# Editing a minibinder against EutP

The target was the ethanolamine utilization protein EutP from Bacillota, possibly a single domain of it.

Target sequence: MHDSKILLIGGVGTGKTTLKQALSDLPLIYQKTQALNFSEVFIDCPGEYLEIPRYYHVIIDLSHQVSEIWALQDATKTYLTYPPKFVRVFRKPVIGVITKIDLPQANLEAARSFLNNAGIAQPFYEISALHKKNIQILRTRIECLTK

Starting minibinder sequence: MMDYDELARKLREELGLEDISELKVVGLYYIYRKNPEVVEELFKLLLEARDLGYKEAAEEIVDWLIYNWADLSPEELIERLREFAKEAIEKESQ

Computed backbone of the complex, before any changes:
């Protein structure tokens, strides 16, 4: 059961709550799809833990309880969110998710660079949770993990 | 200013922390980017511990900085890091 969970990490304001709500709001794709309990799918990590090195071990401990990690990167941020080579500390897959691509100040090249510097491999999922753009593939990924 | 790989090499090869975990190197690099002067003081203290052969003290000094960085100003960090390093070195010398 805990292996079907996802650790959601990302700095303050990267849209973790909005993404979870948007994924929960998507209509059922087919009649036999069971309702997902998204409060049980995601393990939350406070965004400020990425900025407090003594808490990095907490993030590692949480990662042991999940099958994969989703690292959110706000496309509008112009500063480093993840330490370089951050992925090296995890033994679980890390999936890069770039959020807020719909905003005029979004800089996809910079967001991709920050994720690359953290050691997170492509592909990156470039999404807008507010407009539900490109999020269906993430929901499909959750449904595959929880079966 | 050093990049990540240069910092990792300095810690492991120059300052004698050959077994330092990647997690600690990541944490020290984050601190270095924010407050390079604090980490430069750390380097001086680690060099002293290395020259004396006090590897346990060196590890404790690193751990102290990682643990306390977020709670103190750079000036307080430097002052208290010096005080802690003196205590850690004295402890291992006994």
């Amino acid at each position: 059961m805990h292996d079907s969970k996802i650790l959601l990490i990302g700095g303050v304001g990267t849209g973790k709550t909005t993404l979870k709500q948007a994924l929960s709001d998507l209509p059922l794709i087919y009649q036999k799809t069971q309702a997902l309990n998204f409060s049980e799918v995601f393990i939350d990590c406070p965004g400020e833990y990425l900025e407090i090195p003594r808490y990095y071990h907490v993030i590692i401990d949480l990662s042991h309880q999940v099958s994969e990690i989703w690292a959110l990167q706000d496309a509008t941020k112009t500063y480093l969110t993840y330490p370089p080579k951050f992925v090296r500390v995890f033994r679980k897959p890390v999936i890069g998710v770039i959020t807020k691509i719909d905003l005029p100040q979004a800089n996809l090249e910079a967001a991709r660079s920050f994720l690359n510097n953290a050691g997170i491999a492509q592909p990156f999922y470039e999404i807008s949770a507010l407009h539900k753009k490109n999020i269906q593939i993430l929901r499909t990924r959750i449904e595959c993990l929880t079966k | 200013m050093m990049d990540y790989d240069e910092l990792a090499r300095k810690l492991r090869e120059e300052l004698g922390l050959e077994d330092i975990s990647e997690l600690k190197v990541v944490g020290l690099y984050y601190i270095y980017r924010k407050n390079p002067e604090v980490v430069e003081e750390l380097f001086k203290l680690l060099l002293e511990a290395r020259d004396l052969g006090y590897k346990e003290a060196a590890e404790e000094i690193v751990d102290w900085l990682i643990y306390n960085w977020a709670d103190l100003s750079p000036e307080e960090l430097i002052e208290r890091l010096r005080e802690f390093a003196k205590e850690a070195i004295e402890k291992e010398s006994q």

All complexes described here were computer models, and every binding outcome was a prediction drawn from them rather than a measurement.

## Round 1: E22G

Given E22G, the model expected greatly diminished binding relative to the starting design. E22, in the binder's helix 2, had packed against target R88, and the glycine variant could not be placed on the target with confidence. Glycine removes both the side chain and its negative charge and also tends to destabilize helices, any of which could have contributed. The starting design remained the incumbent.

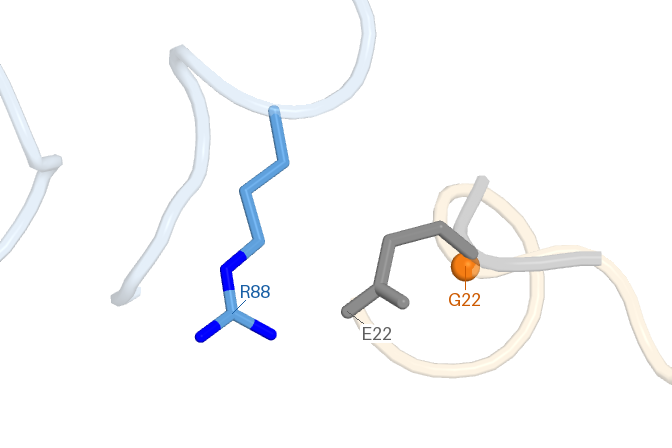
E22G near target R88, with the variant laid onto the earlier design's pose; in the close-ups, the old side chain is gray, the new one orange and target residues blue. Each close-up shows one of several predicted models, with close polar atoms joined by dashes; a bond that most other predictions lack is treated as absent in the text.

## Round 2: Y4E/L23I

With Y4E/L23I in place, predicted binding fell sharply. Y4, in binder helix 1, had rested against target P84 and K85, while L23, in helix 2, had packed against target Y56, H57 and V89. The variant had no reliable pose. Glutamate lacks the broad face of tyrosine, and isoleucine branches closer to the backbone than leucine, so either could have disturbed the fit. Neither edit was kept.

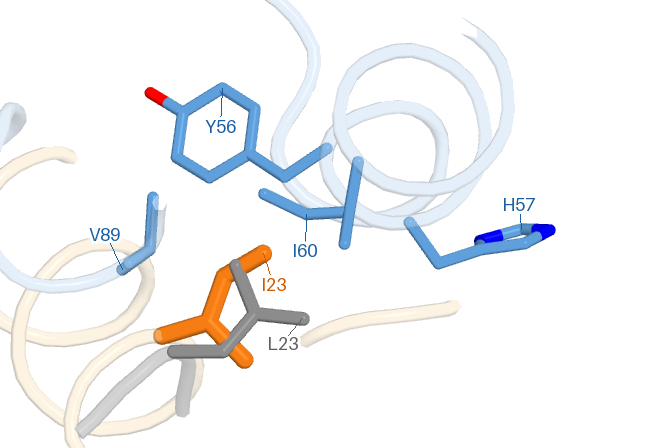
L23I with target Y56, H57, I60 and V89, the variant superimposed on the earlier design's pose.

## Round 3: A70L

When A70L was introduced into the incumbent, modelled binding was severely weakened. A70, in binder helix 4, had packed against target I52. Leucine would seem a natural partner for isoleucine, but the model found no dependable arrangement of the complex. There may have been too little room for the larger side chain, and alanine was retained.

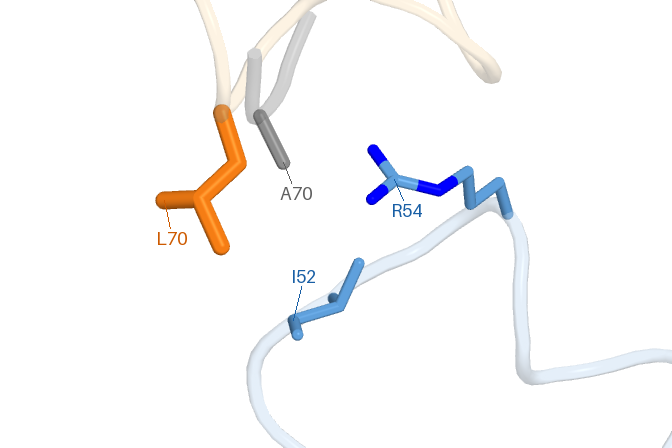
A70L beside target I52 and R54.

## Round 4: Y4M

Y4M appeared to impair predicted binding. Binder Y4 had packed against P84 and K85 in a target loop, whereas the methionine variant's placement was uncertain. A flexible nonpolar chain was apparently an inadequate substitute for the tyrosine side chain. The result also suggested that the loss of Y4 could have contributed to the decline in round 2. The edit was discarded.

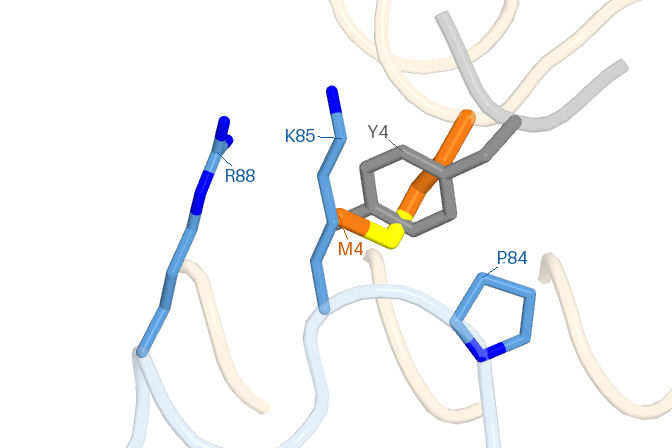
Y4M with target P84, K85 and R88.

## Round 5: Y30W/E60K

The binder received Y30W/E60K, and the predicted outcome was an improvement in binding. Y30, in helix 2, had packed against target E51 and P53. W30 kept those contacts, reached target L80, Y82 and P83, and formed a hydrogen bond to the backbone of target E51. Tryptophan suits such a site because its large ring can cover proline and leucine surfaces while its NH donates to a carbonyl.

Binder position 60, in helix 4, made no persistent target contact as either glutamate or lysine. The contacts therefore pointed to W30, although the paired edits did not establish its individual contribution. Both were carried forward in the new incumbent.

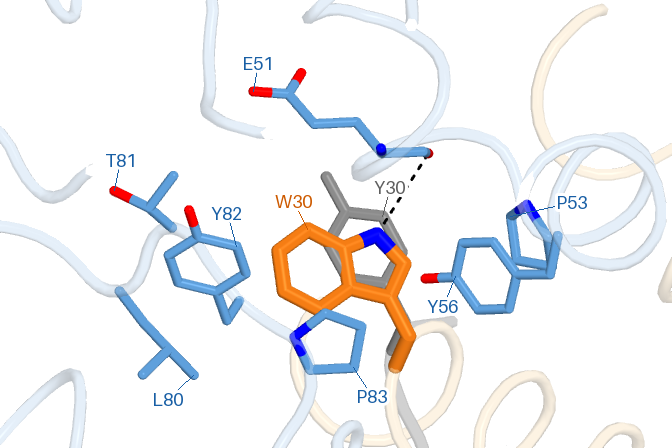
Y30W among target E51, P53, Y56, L80, T81, Y82 and P83.

## Round 6: E22K

Given E22K, the model expected much poorer binding. In the incumbent, binder E22 both packed against target R88 and formed a salt bridge with it. The lysine variant yielded no trustworthy pose. Reversing the charge plausibly exchanged attraction to the arginine for repulsion, and E22 was retained.

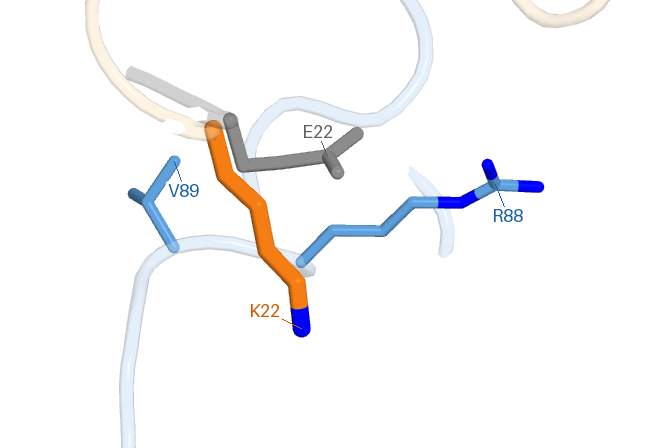
E22K next to target R88 and V89.

## Round 7: L23E

With L23E in place, predicted binding rose. Binder L23 had packed against target Y56, H57, I60 and V89. E23 gave up V89 but kept the other contacts and added a hydrogen bond to the backbone of target H57. Elsewhere, binder W30 gained contact with target P84, and binder V26 lost contact with target Y56.

Although its neighbours were largely hydrophobic, glutamate could apparently pack with its methylene groups while its carboxylate reached a backbone donor. This combination may have outweighed the lost packing. The variant became the incumbent.

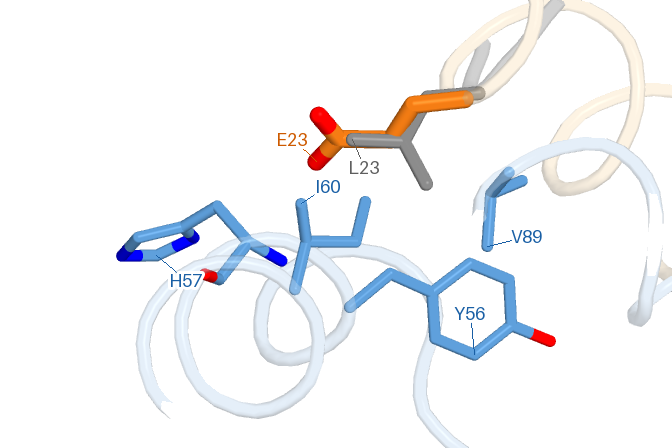
L23E with target Y56, H57, I60 and V89.

## Round 8: G27Y

When G27Y was introduced, computed binding was greatly weakened. G27, in binder helix 2, had only grazed target P53 and Y56, and the tyrosine variant could not be positioned reliably. The sparse contact of glycine may have reflected a close approach of the helix to the target, with no cavity large enough for an aromatic ring. G27 was retained.

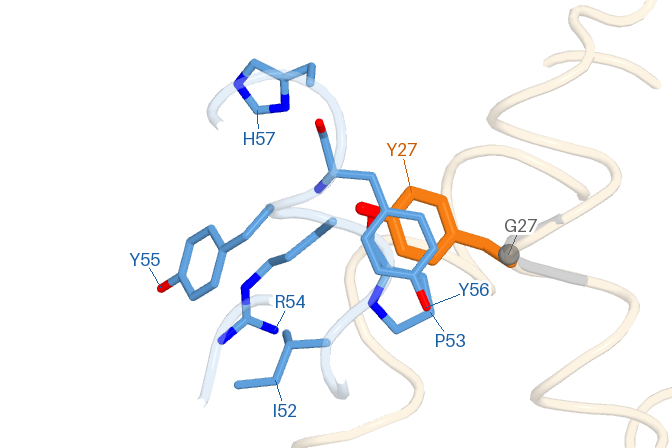
G27Y with target I52, P53, R54, Y55, Y56 and H57, the variant overlaid on the earlier design's pose.

## Round 9: R50K/D51N

R50K/D51N appeared to have essentially no effect on predicted binding. Both positions lay in binder helix 3, and neither engaged the target consistently before or after editing. The result was compatible with conservative substitutions away from the interface, one preserving a positive charge and the other roughly preserving shape. The incumbent was unchanged.

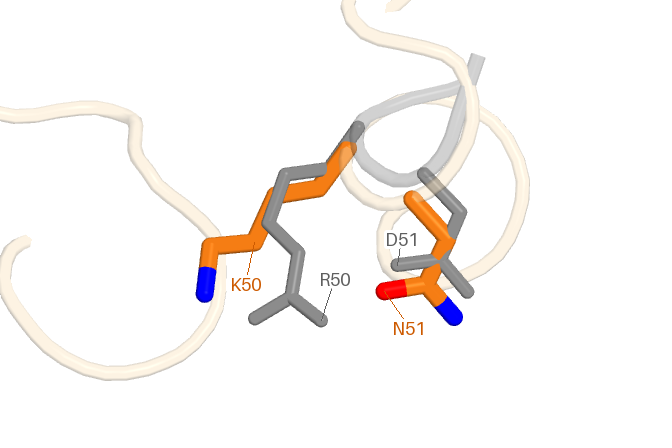
R50K/D51N, with no target residue near enough to be drawn.

## Round 10: A70G

The edit A70G was made, and the modelled outcome was a decline in binding. Removing the methyl group from binder position 70 eliminated its steady contact with target I52. Binder W69 gained a backbone hydrogen bond to target R54, which evidently did not compensate. Together with round 3, this suggested that alanine was about the right size, supplying a contact and helix stability that glycine lacked without the bulk of leucine. The edit was dropped.

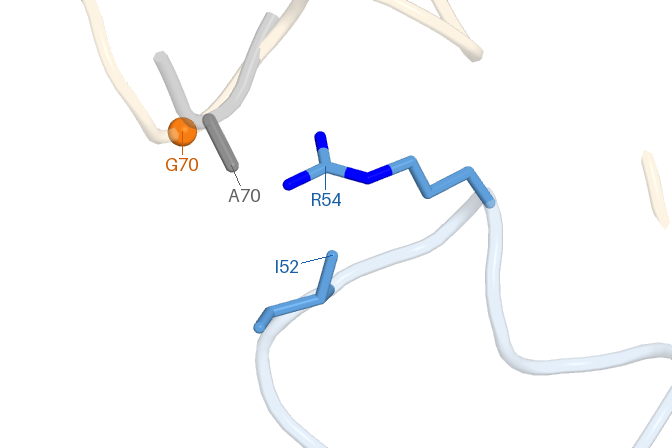
A70G beside target I52 and R54.

## Round 11: R33L

Given R33L, the model expected improved binding. R33, in binder helix 2, had made no lasting target contact, whereas L33 packed against target P84. Binder V26 also regained contact with target Y56. A compact hydrophobic side chain probably suited the proline ring better than a long, charged one, extending the patch already covered by binder Y29 and W30. The edit was carried forward in the new incumbent.

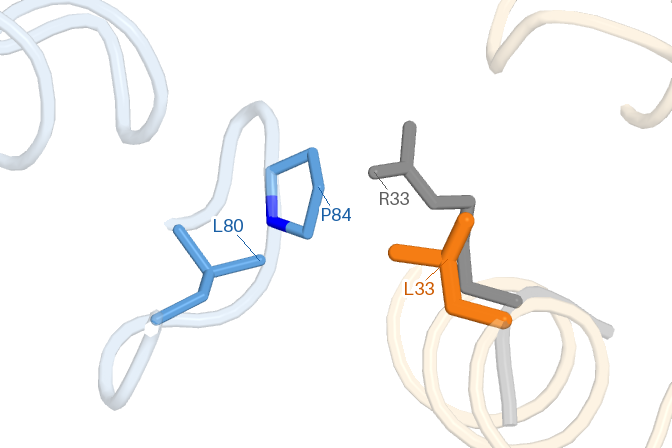
R33L near target L80 and P84.

## Round 12: E22A/K34E

With E22A/K34E in place, predicted binding fell steeply. Binder E22 had packed against target R88, and K34, also in helix 2, had only brushed target L80. The variant's pose was unresolved. Truncating E22 was a plausible cause in view of the earlier edits there, but an effect of the charge reversal at position 34 could not be excluded. Neither edit was adopted.

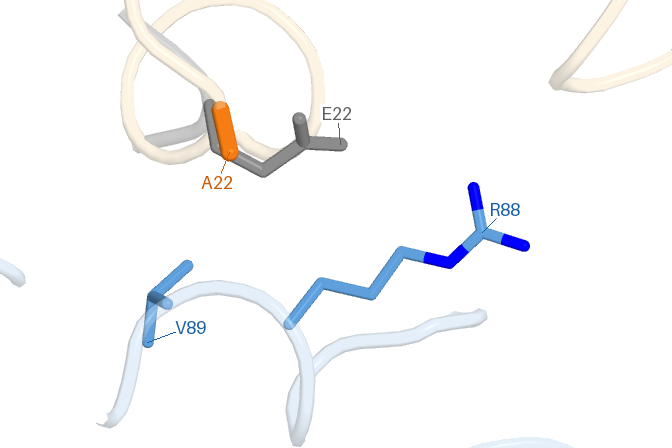
E22A near target R88 and V89.

## Round 13: E22S

When E22S was introduced into the incumbent, predicted binding was weakened. The packing of binder E22 against target R88 gave way to marginal contact with R88 and V89, and binder V26 lost target Y56. Serine is polar, but it probably lacked the reach and charge to engage the arginine as glutamate had. The incumbent stood.

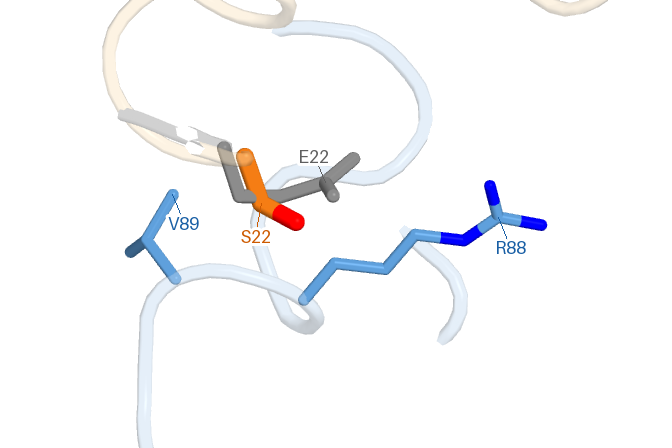
E22S with target R88 and V89.

## Round 14: N35H/L52K

N35H/L52K appeared to impair modelled binding severely. Neither binder position 35, in a loop, nor binder position 52, in helix 3, held a steady target contact in either design. The only contact lost was between binder V26 and target Y56, which did not explain so large a decline. An effect on the binder's own fold was possible but unconfirmed. Both edits were rejected.

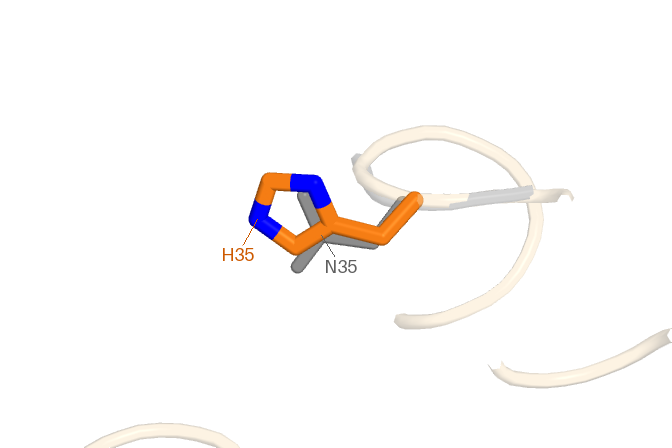
N35H, with no target residue close enough to be shown.

## Round 15: E22H

The binder was given E22H, and the predicted outcome was a large decline in binding. H22 packed against target V89 instead of R88, the partner of E22. Histidine offered bulk and polarity but no negative charge, and its new contact apparently did not replace the interaction with the arginine. Glutamate was kept.

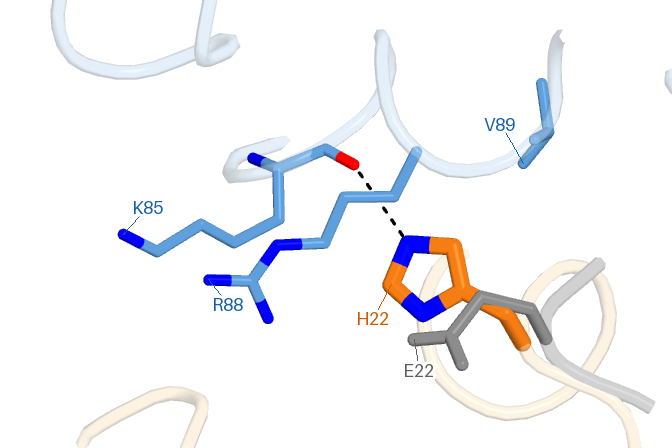
E22H with target K85, R88 and V89.

## Round 16: E22F/E23D

Given E22F/E23D, the model expected diminished binding. Binder F22, like H22, packed against target V89 in place of R88. Binder D23 retained target I60 but lost the packing against Y56 and H57 and the hydrogen bond to the H57 backbone. Aspartate has the charge of glutamate but is shorter by a methylene group, suggesting that reach mattered at position 23. The decline could not be apportioned between the edits, and neither was kept.

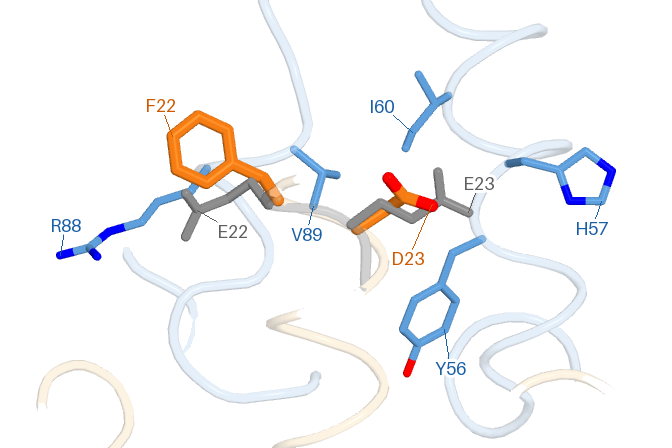
E22F/E23D with target Y56, H57, I60, R88 and V89.

## Round 17: Y4W/W30F

With Y4W/W30F in place, predicted binding fell substantially. In the incumbent, binder Y4 packed against target K85 and R88, and W4 did the same. Binder F30 kept target E51, P53 and P83 but lost L80, T81, P84 and the hydrogen bond to the E51 backbone. Elsewhere, binder E22 gained a salt bridge with target R88 while binder D5 lost its own, and binder V26 lost target Y56.

The smaller phenylalanine ring, which has no hydrogen-bond donor, was the more evident explanation, although W4 may also have contributed. Both edits were discarded.

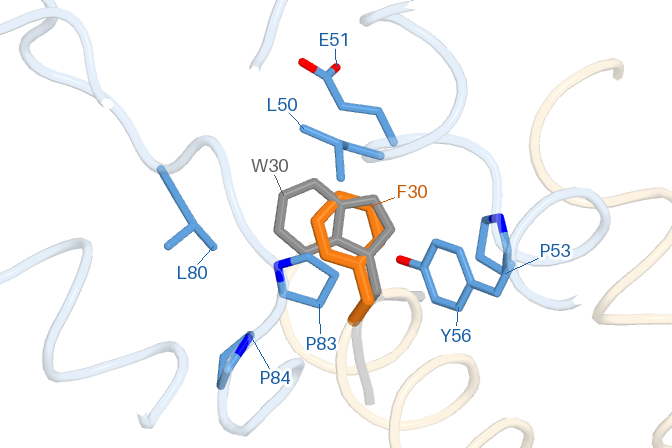
W30F among target L50, E51, P53, Y56, L80, P83 and P84.

## Final design

The best design was the incumbent from round 11, carrying L23E/Y30W/R33L/E60K. Its predicted binding was far better than that of the starting design, and its interface was modelled with confidence.

Final sequence: MMDYDELARKLREELGLEDISEEKVVGLYWIYLKNPEVVEELFKLLLEARDLGYKEAAEKIVDWLIYNWADLSPEELIERLREFAKEAIEKESQ

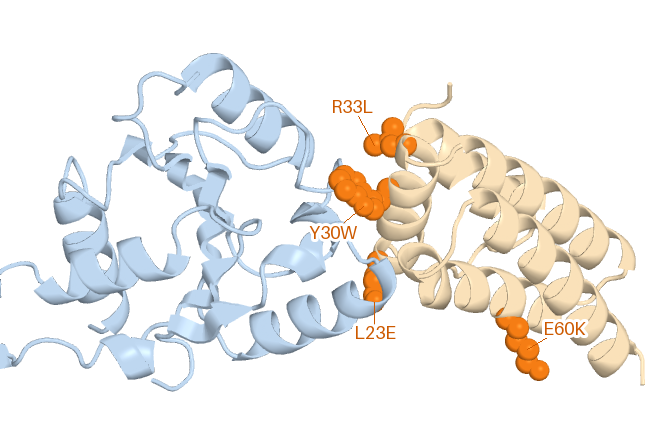
The whole final complex, with the target in pale blue, the binder in pale orange and side chains that differ from the start as orange spheres.

## What the predictions favored against EutP

The predictions favored a binder whose helix 2 covered the target surface around P53, Y56, P83 and P84. Tryptophan at binder position 30 combined broad packing with a hydrogen bond to the target E51 backbone, although it was never tested alone. Leucine was preferred to arginine at position 33, against target P84. Binder V26, Y29 and I31 supplied further nonpolar packing but were not varied.

Glutamate was favored at binder positions 22 and 23. E22 faced target R88, and every variant that replaced it was predicted to bind less well. E23 was long enough to pack against target Y56, H57 and I60 while hydrogen bonding to the H57 backbone.

On one flank, tyrosine remained the preferred residue at binder position 4, against target K85 and R88, with binder D5 forming a salt bridge to R88. On the other, binder I66, Y67, W69, A70 and D71 engaged target I52, P53 and R54, including a salt bridge from D71 to R54. Of these helix 4 contacts, only position 70 was varied, and alanine was favored.

The predictions argued against removing or reversing the charge at binder position 22, placing bulky residues at 27 or 70, and trimming A70 to glycine. Paired edits also cautioned against shortening E23 or shrinking W30, and showed that positions with no target contact could not be assumed safe to change.